The target is an ArsR family transcriptional regulator from Thermoprotei.

Target sequence: MDEKGLRLSGGVRRLIPVRLEEAKALSDELRIMILEMLHERPMSVEEIVRSLRERGIMKTANTIRYHLSILKDSGLVDLTRVGRTYKYVAKSRYYAYTGDPEADKLIEEMAEEVKDDVKRIVEKLIATRGDELVAIAEKLKPCEFCVTKHFVEQVIFEIIKKSLGSVLAETTLAKNTDKEL

Starting binder: VQEEFFRLYQFIRPKLRSYFDVRRRYRRSSSSSSSSSSSLERRYRRARRQYRSAFRRFRRFVRRELDQ

Folding the sequences together gives this model.
């Protein structure tokens, strides 16, 4: 391949959890606050209005619907049924996007295939090391009023990410070094 | 570019959660004149500052990359 006249992009493609459309939707204080509430639990418009009011943020239901439509159109939230009501839920789309729709669809399918195994790993970690996870999370909290659960989730994420890096470097790739391509 | 969006957003999230929770507690107790209220106000101000700093960095980056 001629190195001067024709050059494929030399940059490494990276998994990018925040797409441009998502970043645009999140460059508003109210929308990023709404999304953070929805990461904790599904919420109706009324619940969002009430929760914001508890924090001294006074917005009408119509204003909240407007911002939710933007979040939904960007792919950051979905409307789903919880019991007999419809509530908004935060999506986890920002974890593994390549920017190629076909590849991203396949990645989502494969993630769904391994989801139960990952759930089992996470549940075992909590069951066997829960007190230690909480202790670490308490050290990471910026204040005593912060919700420890959020920081436990972050600790679990870092543990799995570290373990996955080791596994990929040592086990799976070594078994596949002889591919005929 | 998209990696930087991820990094900046991940930096916001724990600070926003902290600020959000402290703000609710501060609002519920703001009519009290106890020394707890004074300590809570300092924590509210710190949490707000940390969150706003992180959010401003993210928004500035988004504006630059989007020509907005």
């Amino acid at each position: 391949m001629d190195e001067k006249g024709l050059r494929l992009s030399g940059g490494v493609r990276r998994l990018i959890p925040v797409r441009l459309e998502e970043a645009k939707a999140l460059s508003d204080e109210l929308r990023i606050m709404i999304l953070e509430m929805l990461h904790e639990r599904p919420m109706s418009v009324e619940e969002i209005v009430r929760s914001l009011r508890e924090r001294g943020i006074m917005k009408t239901a119509n204003t909240i619907r407007y911002h939710l439509s933007i979040l939904k159109d960007s792919g950051l939230v979905d409307l789903t049924r919880v019991g007999r009501t419809y509530k908004y839920v935060a999506k986890s789309r920002y974890y593994a996007y390549t920017g190629d729709p076909e590849a991203d669809k396949l990645i989502e399918e494969m993630a769904e295939e391994v989801k139960d195994d990952v759930k089992r790993i996470v549940e075992k970690l909590i069951a066997t090391r829960g007190d230690e996870l909480v202790a670490i999370a308490e050290k990471l909290k910026p204040c005593e009023f912060c919700v420890t659960k959020h920081f436990v989730e972050q600790v679990i994420f870092e543990i799995i990410k570290k373990s996955l890096g080791s596994v990929l470097a040592e086990t799976t790739l070594a078994k596949n070094t002889d591919k005929e391509l | 570019v998209q990696e930087e969006f991820f990094r900046l957003y991940q930096f916001i999230r724990p600070k926003l959660r902290s600020y959000f929770d402290v703000r609710r507690r501060y609002r519920r107790s703001s009519s009290s004149s106890s020394s707890s209220s004074s300590s809570l106000e300092r924590r509210y101000r710190r949490a707000r500052r940390q969150y706003r700093s992180a959010f401003r960095r993210f928004r500035r980056f988004v504006r630059r990359e989007l020509d907005q």

All structures and binding outcomes here are computed predictions, not measurements.

## Mutant 1

What does Q2->D + R43->Q do to the starting binder?

Result: It is predicted to bind more tightly and becomes the current lead. Binder position 2 moves from target I16 to L15 and R19, its new negative charge pairing with R19. That gain may outweigh losing binder R43's salt bridge to target E144, though neither mutation is tested alone.

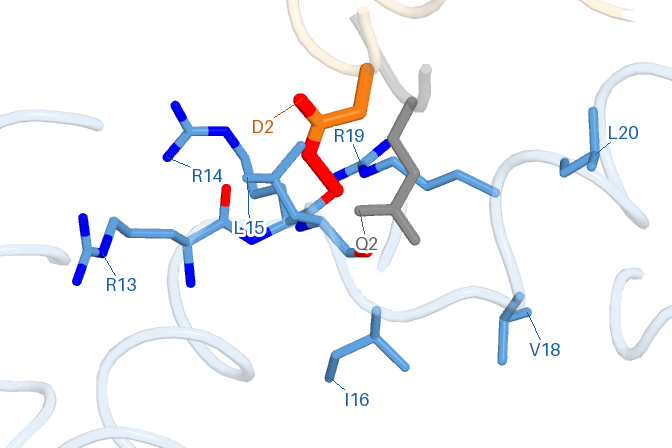
Q2->D near target L15, I16 and R19, with the old side chain gray, the new orange and target residues blue. These views use one predicted model apiece and draw its polar contacts as dashes; the text goes by what most predictions agree on, which may be fewer bonds.

## Mutant 2

How does the current lead respond to R59->I + V62->T?

Result: Predicted binding is far weaker, so both are dropped. In the second helix, binder R59 only grazes target S27, while V62 rests against target A23. Threonine may be too polar for that spot, but the mutant cannot be placed reliably.

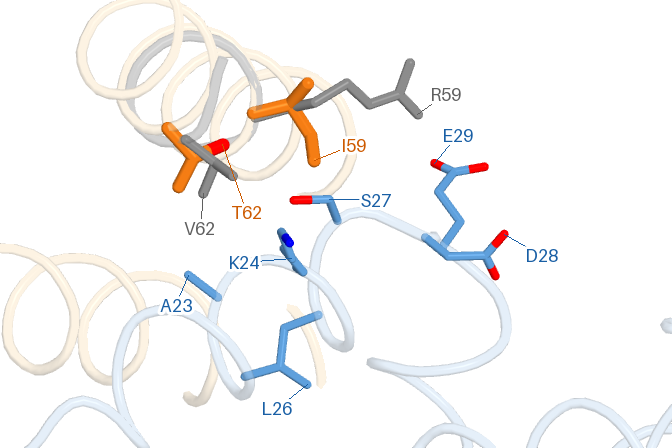
R59->I + V62->T overlaid on the earlier pose, near target A23 and S27.

## Mutant 3

What follows from Y9->L + R23->Y?

Result: The pair is predicted to be very harmful and is discarded. In the current lead, Y9 touches target L26 and I32 and hydrogen-bonds to H39, while binder R23 hydrogen-bonds to the target's R55 backbone. Both bonds may be lost, although the mutant's placement is uncertain.

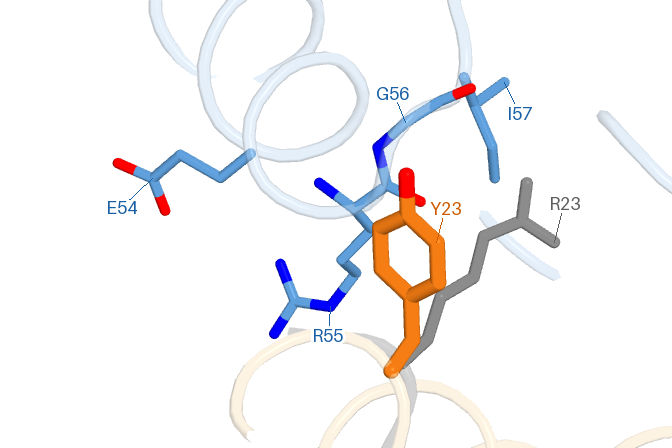
R23->Y overlaid on the earlier pose, beside target R55 and I57.

## Mutant 4

How does D2->V + Y9->V fare?

Result: This mutant is predicted to bind much more weakly, and the current lead stays. No dependable complex emerges, but valine can supply neither binder D2's salt bridge to target R19 nor binder Y9's hydrogen bond to target H39.

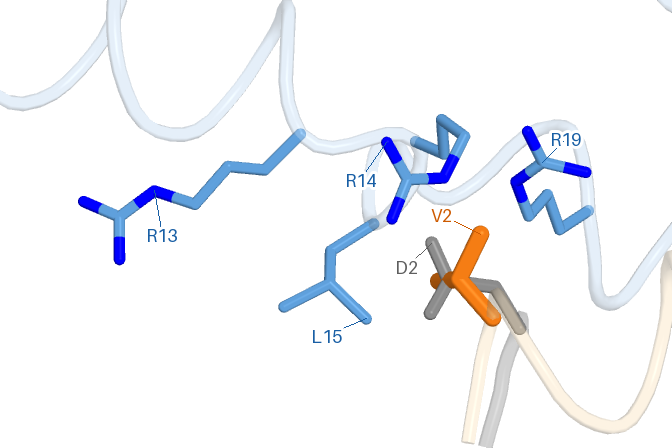
D2->V superimposed on the earlier pose, near target L15 and R19.

## Mutant 5

What is the effect of R13->N + Y51->R?

Result: Predicted binding weakens sharply, leaving no clear arrangement, and neither is kept. Asparagine cannot maintain binder R13's salt bridge with target E36, and arginine brings charge where binder Y51 meets hydrophobic target M33. Either could be responsible.

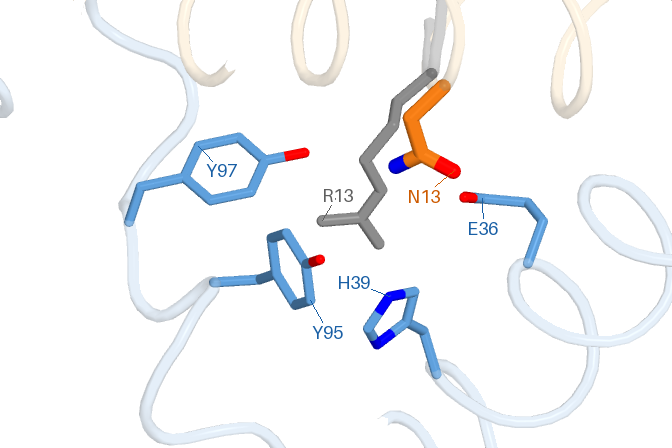
R13->N overlaid on the earlier pose, near target E36 and H39.

## Mutant 6

Does R13->E + L66->Y help or hurt?

Result: It is predicted to be very harmful and is set aside. Glutamate at binder position 13 would face target E36, plausibly turning attraction into repulsion. Binder L66 only brushes target L20 and K24, and without a trustworthy structure the tyrosine's role is unclear.

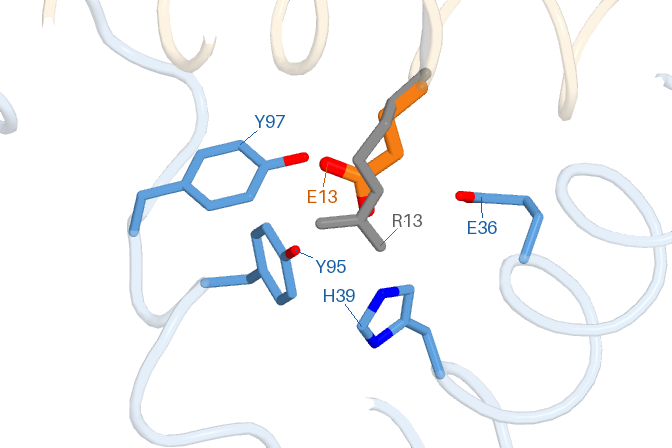
R13->E superimposed on the earlier pose, near target E36 and H39.

## Mutant 7

What happens with I12->L + R23->F?

Result: The mutant is predicted to bind far more weakly and is dropped. Binder L12 still touches target I32. Binder F23 lies along target E54, R55 and G56 but loses arginine's hydrogen bond to the R55 backbone, a possible cause. The binder also shifts, giving up contacts with target M37 and H39.

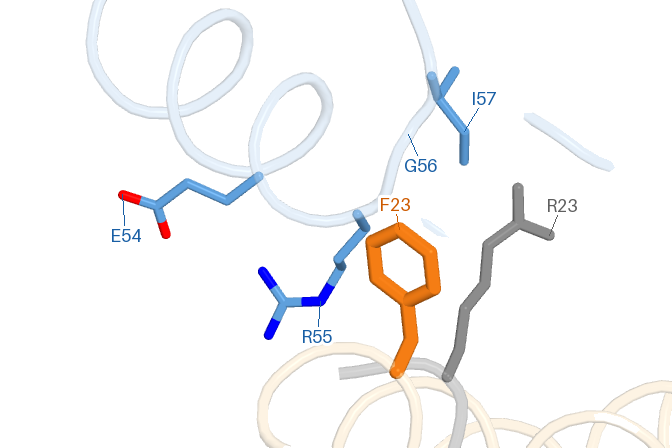
R23->F beside target E54, R55, G56 and I57.

## Mutant 8

How does R24->Y + Y51->F compare with the current lead?

Result: Much weaker binding is predicted, so the current lead stands. The contacts do not explain this: replacing binder R24 removes a like charge near target R55, and phenylalanine could seemingly preserve binder Y51's contact with target M33. The mutant has no reliable placement to inspect.

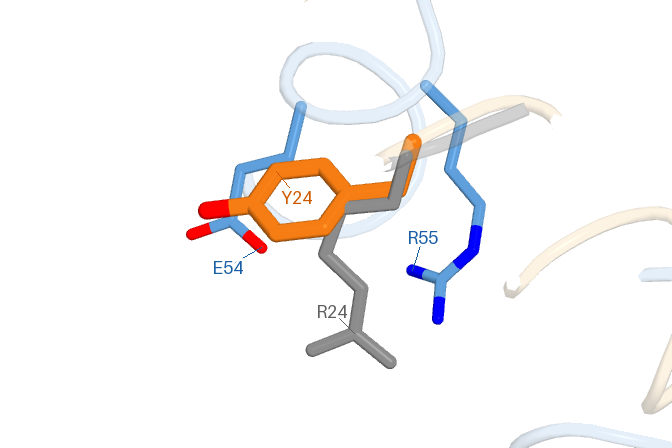
R24->Y overlaid on the earlier pose, beside target E54 and R55.

## Mutant 9

What comes of L16->N + V62->T?

Result: These mutations are predicted to be very harmful together and are discarded. Binder L16 nestles against target I32, M33 and E36, and binder V62 against target A23. Polar replacements probably suit these sites poorly, though the mutant's geometry is unresolved.

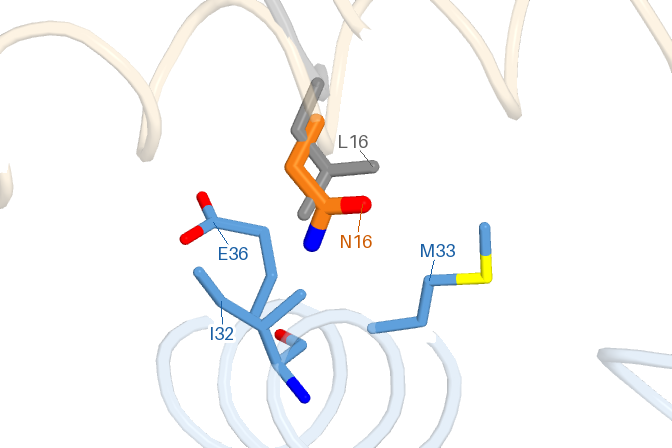
L16->N superimposed on the earlier pose, near target I32, M33 and E36.

## Mutant 10

How does R27->V + L66->Y fare?

Result: The pair is predicted to be helpful and enters the current lead. Binder V27 keeps contact with target R55 but loses G56. Binder Y66 reaches target V18, L20 and A23, where leucine hardly engaged, and binder D2 gains a hydrogen bond to the target's V18 backbone. Better coverage of this hydrophobic patch may explain the gain, which also points to R13->E as mutant 6's likelier problem.

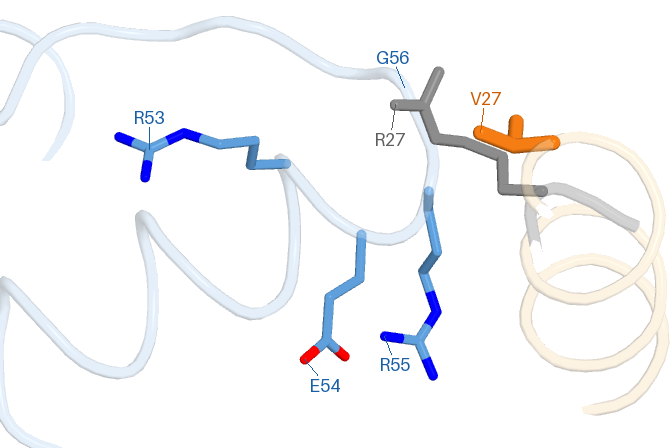
R27->V near target R55 and G56.

## Mutant 11

What follows from F5->V + R52->K?

Result: This mutant is predicted to bind more tightly and becomes the current lead. Binder K52 forms a salt bridge with target E29, which arginine only skimmed. The smaller binder V5 keeps target V18 and trades A23 and L26 for L20. The binder shifts, moving its D2 hydrogen bond to the target's L20 backbone. Either mutation could contribute.

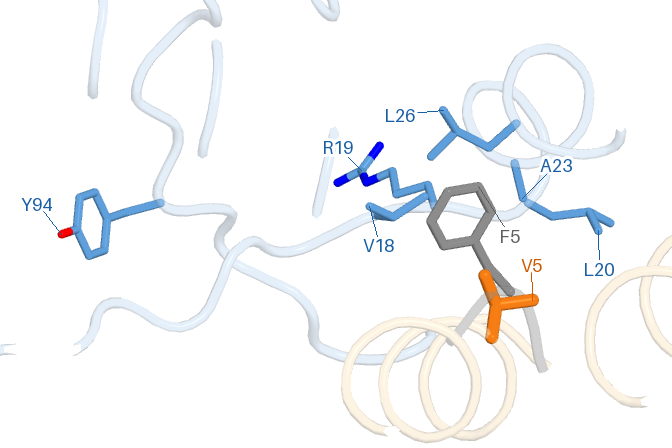
F5->V among target V18, L20, A23 and L26.

## Mutant 12

What does Y9->L + Y51->H do?

Result: Predicted binding is far weaker, and both are rejected. In a shifted complex, binder L9 retains target V18 and L26 but loses I16 and I32. Binder H51 hydrogen-bonds to target E29 but leaves M33. Reduced hydrophobic contact at both sites is a plausible cause.

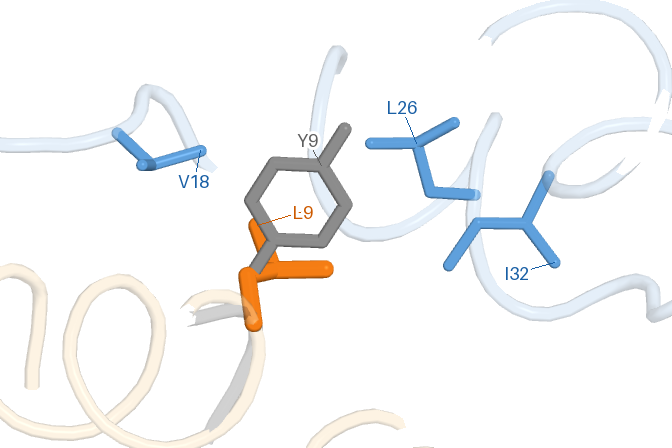
Y9->L near target V18, L26 and I32, with the old binder overlaid on the new pose.

## Mutant 13

What is the effect of L16->I + R24->F?

Result: The pair is predicted to be harmless but offers no clear gain, so it is not kept. Binder I16 preserves contact with target I32, M33 and E36, suggesting that a similar hydrophobic shape suffices. Binder F24 meets target E54 and R55 without arginine's repulsion, to no evident net benefit.

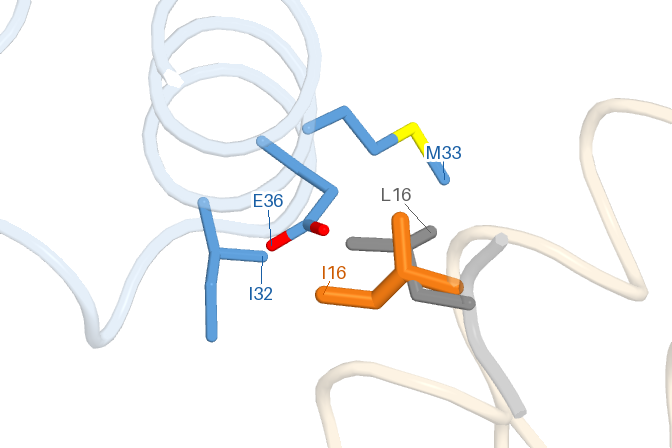
L16->I against target I32, M33 and E36.

## Mutant 14

How does the current lead respond to R59->H + Y66->W?

Result: Predicted binding is about the same, and the current lead stays. Binder H59 hydrogen-bonds to target S27, which arginine already touched, while binder W66 meets target K24 as tyrosine now does. Both positions seem to allow some variation.

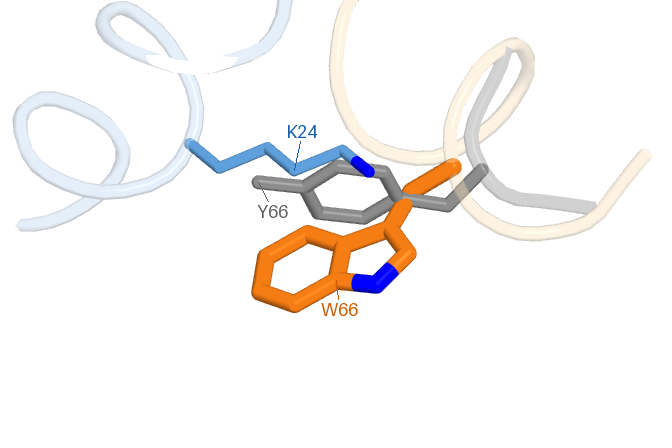
Y66->W beside target K24, with the old binder overlaid on the new pose.

## Mutant 15

What happens with F20->W + F55->L?

Result: The mutant is predicted to bind much more weakly and is dropped. Binder W20 adds target L52 but loses a backbone hydrogen bond with target R55. Binder F55 spans target S27, D28, E29 and I32, whereas leucine reaches only E29. Nearby contacts with target I32, M33 and E36 also disappear, suggesting a poorer central fit.

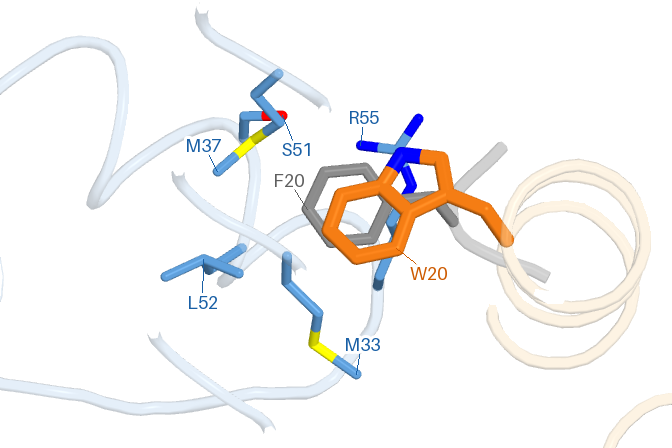
F20->W among target M33, M37, L52 and R55.

## Mutant 16

Does Y9->Q + E65->Q help or hurt?

Result: It is predicted to be harmful and is not adopted. Binder Q65 still touches target L20, but binder Q9 keeps only target V18, losing I16, L26 and I32. The missing ring is the likelier cause, consistent with the leucine and valine mutants, although position 9 never changes alone.

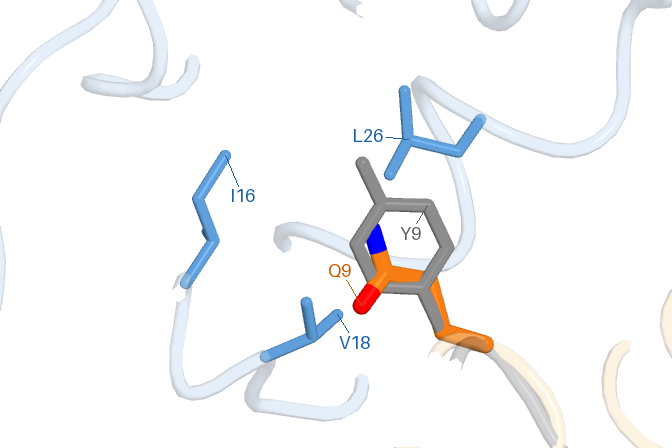
Y9->Q near target I16, V18 and L26, with the old binder overlaid on the new pose.

## What the predictions favor

The best design carries Q2->D + F5->V + R27->V + R43->Q + R52->K + L66->Y. It is predicted to bind far more tightly than the starting binder, with a confidently modelled interface.

Final sequence: VDEEVFRLYQFIRPKLRSYFDVRRRYVRSSSSSSSSSSSLERQYRRARRQYKSAFRRFRRFVRREYDQ

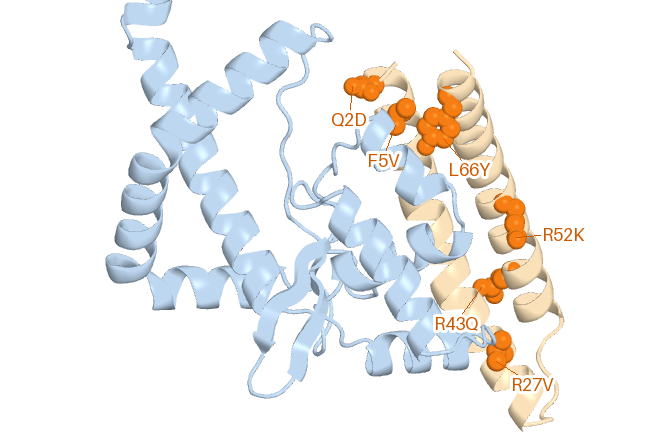
The final complex, with the target pale blue, the binder pale orange and side chains that differ from the start as orange spheres.

The predictions favor a hydrophobic center: binder Y9 against target I16, V18, L26 and I32, leucine or isoleucine at binder position 16, and the binder's F20, Y51 and F55 rings around target I32, M33 and M37. Around it, they favor polar partners: binder D2 near target R19, R13 and R17 facing target E36, K52 facing target E29, and R23 bonding to the target's R55 backbone. Valine suits binder positions 5, 27 and 62, and tyrosine or tryptophan suits 66.

Because the mutations come in pairs, individual effects remain inferences. With that caution, the predictions argue against replacing binder Y9 or Y51, removing arginine at 13 or 23, making 16 or 62 polar, or enlarging F20 while shrinking F55.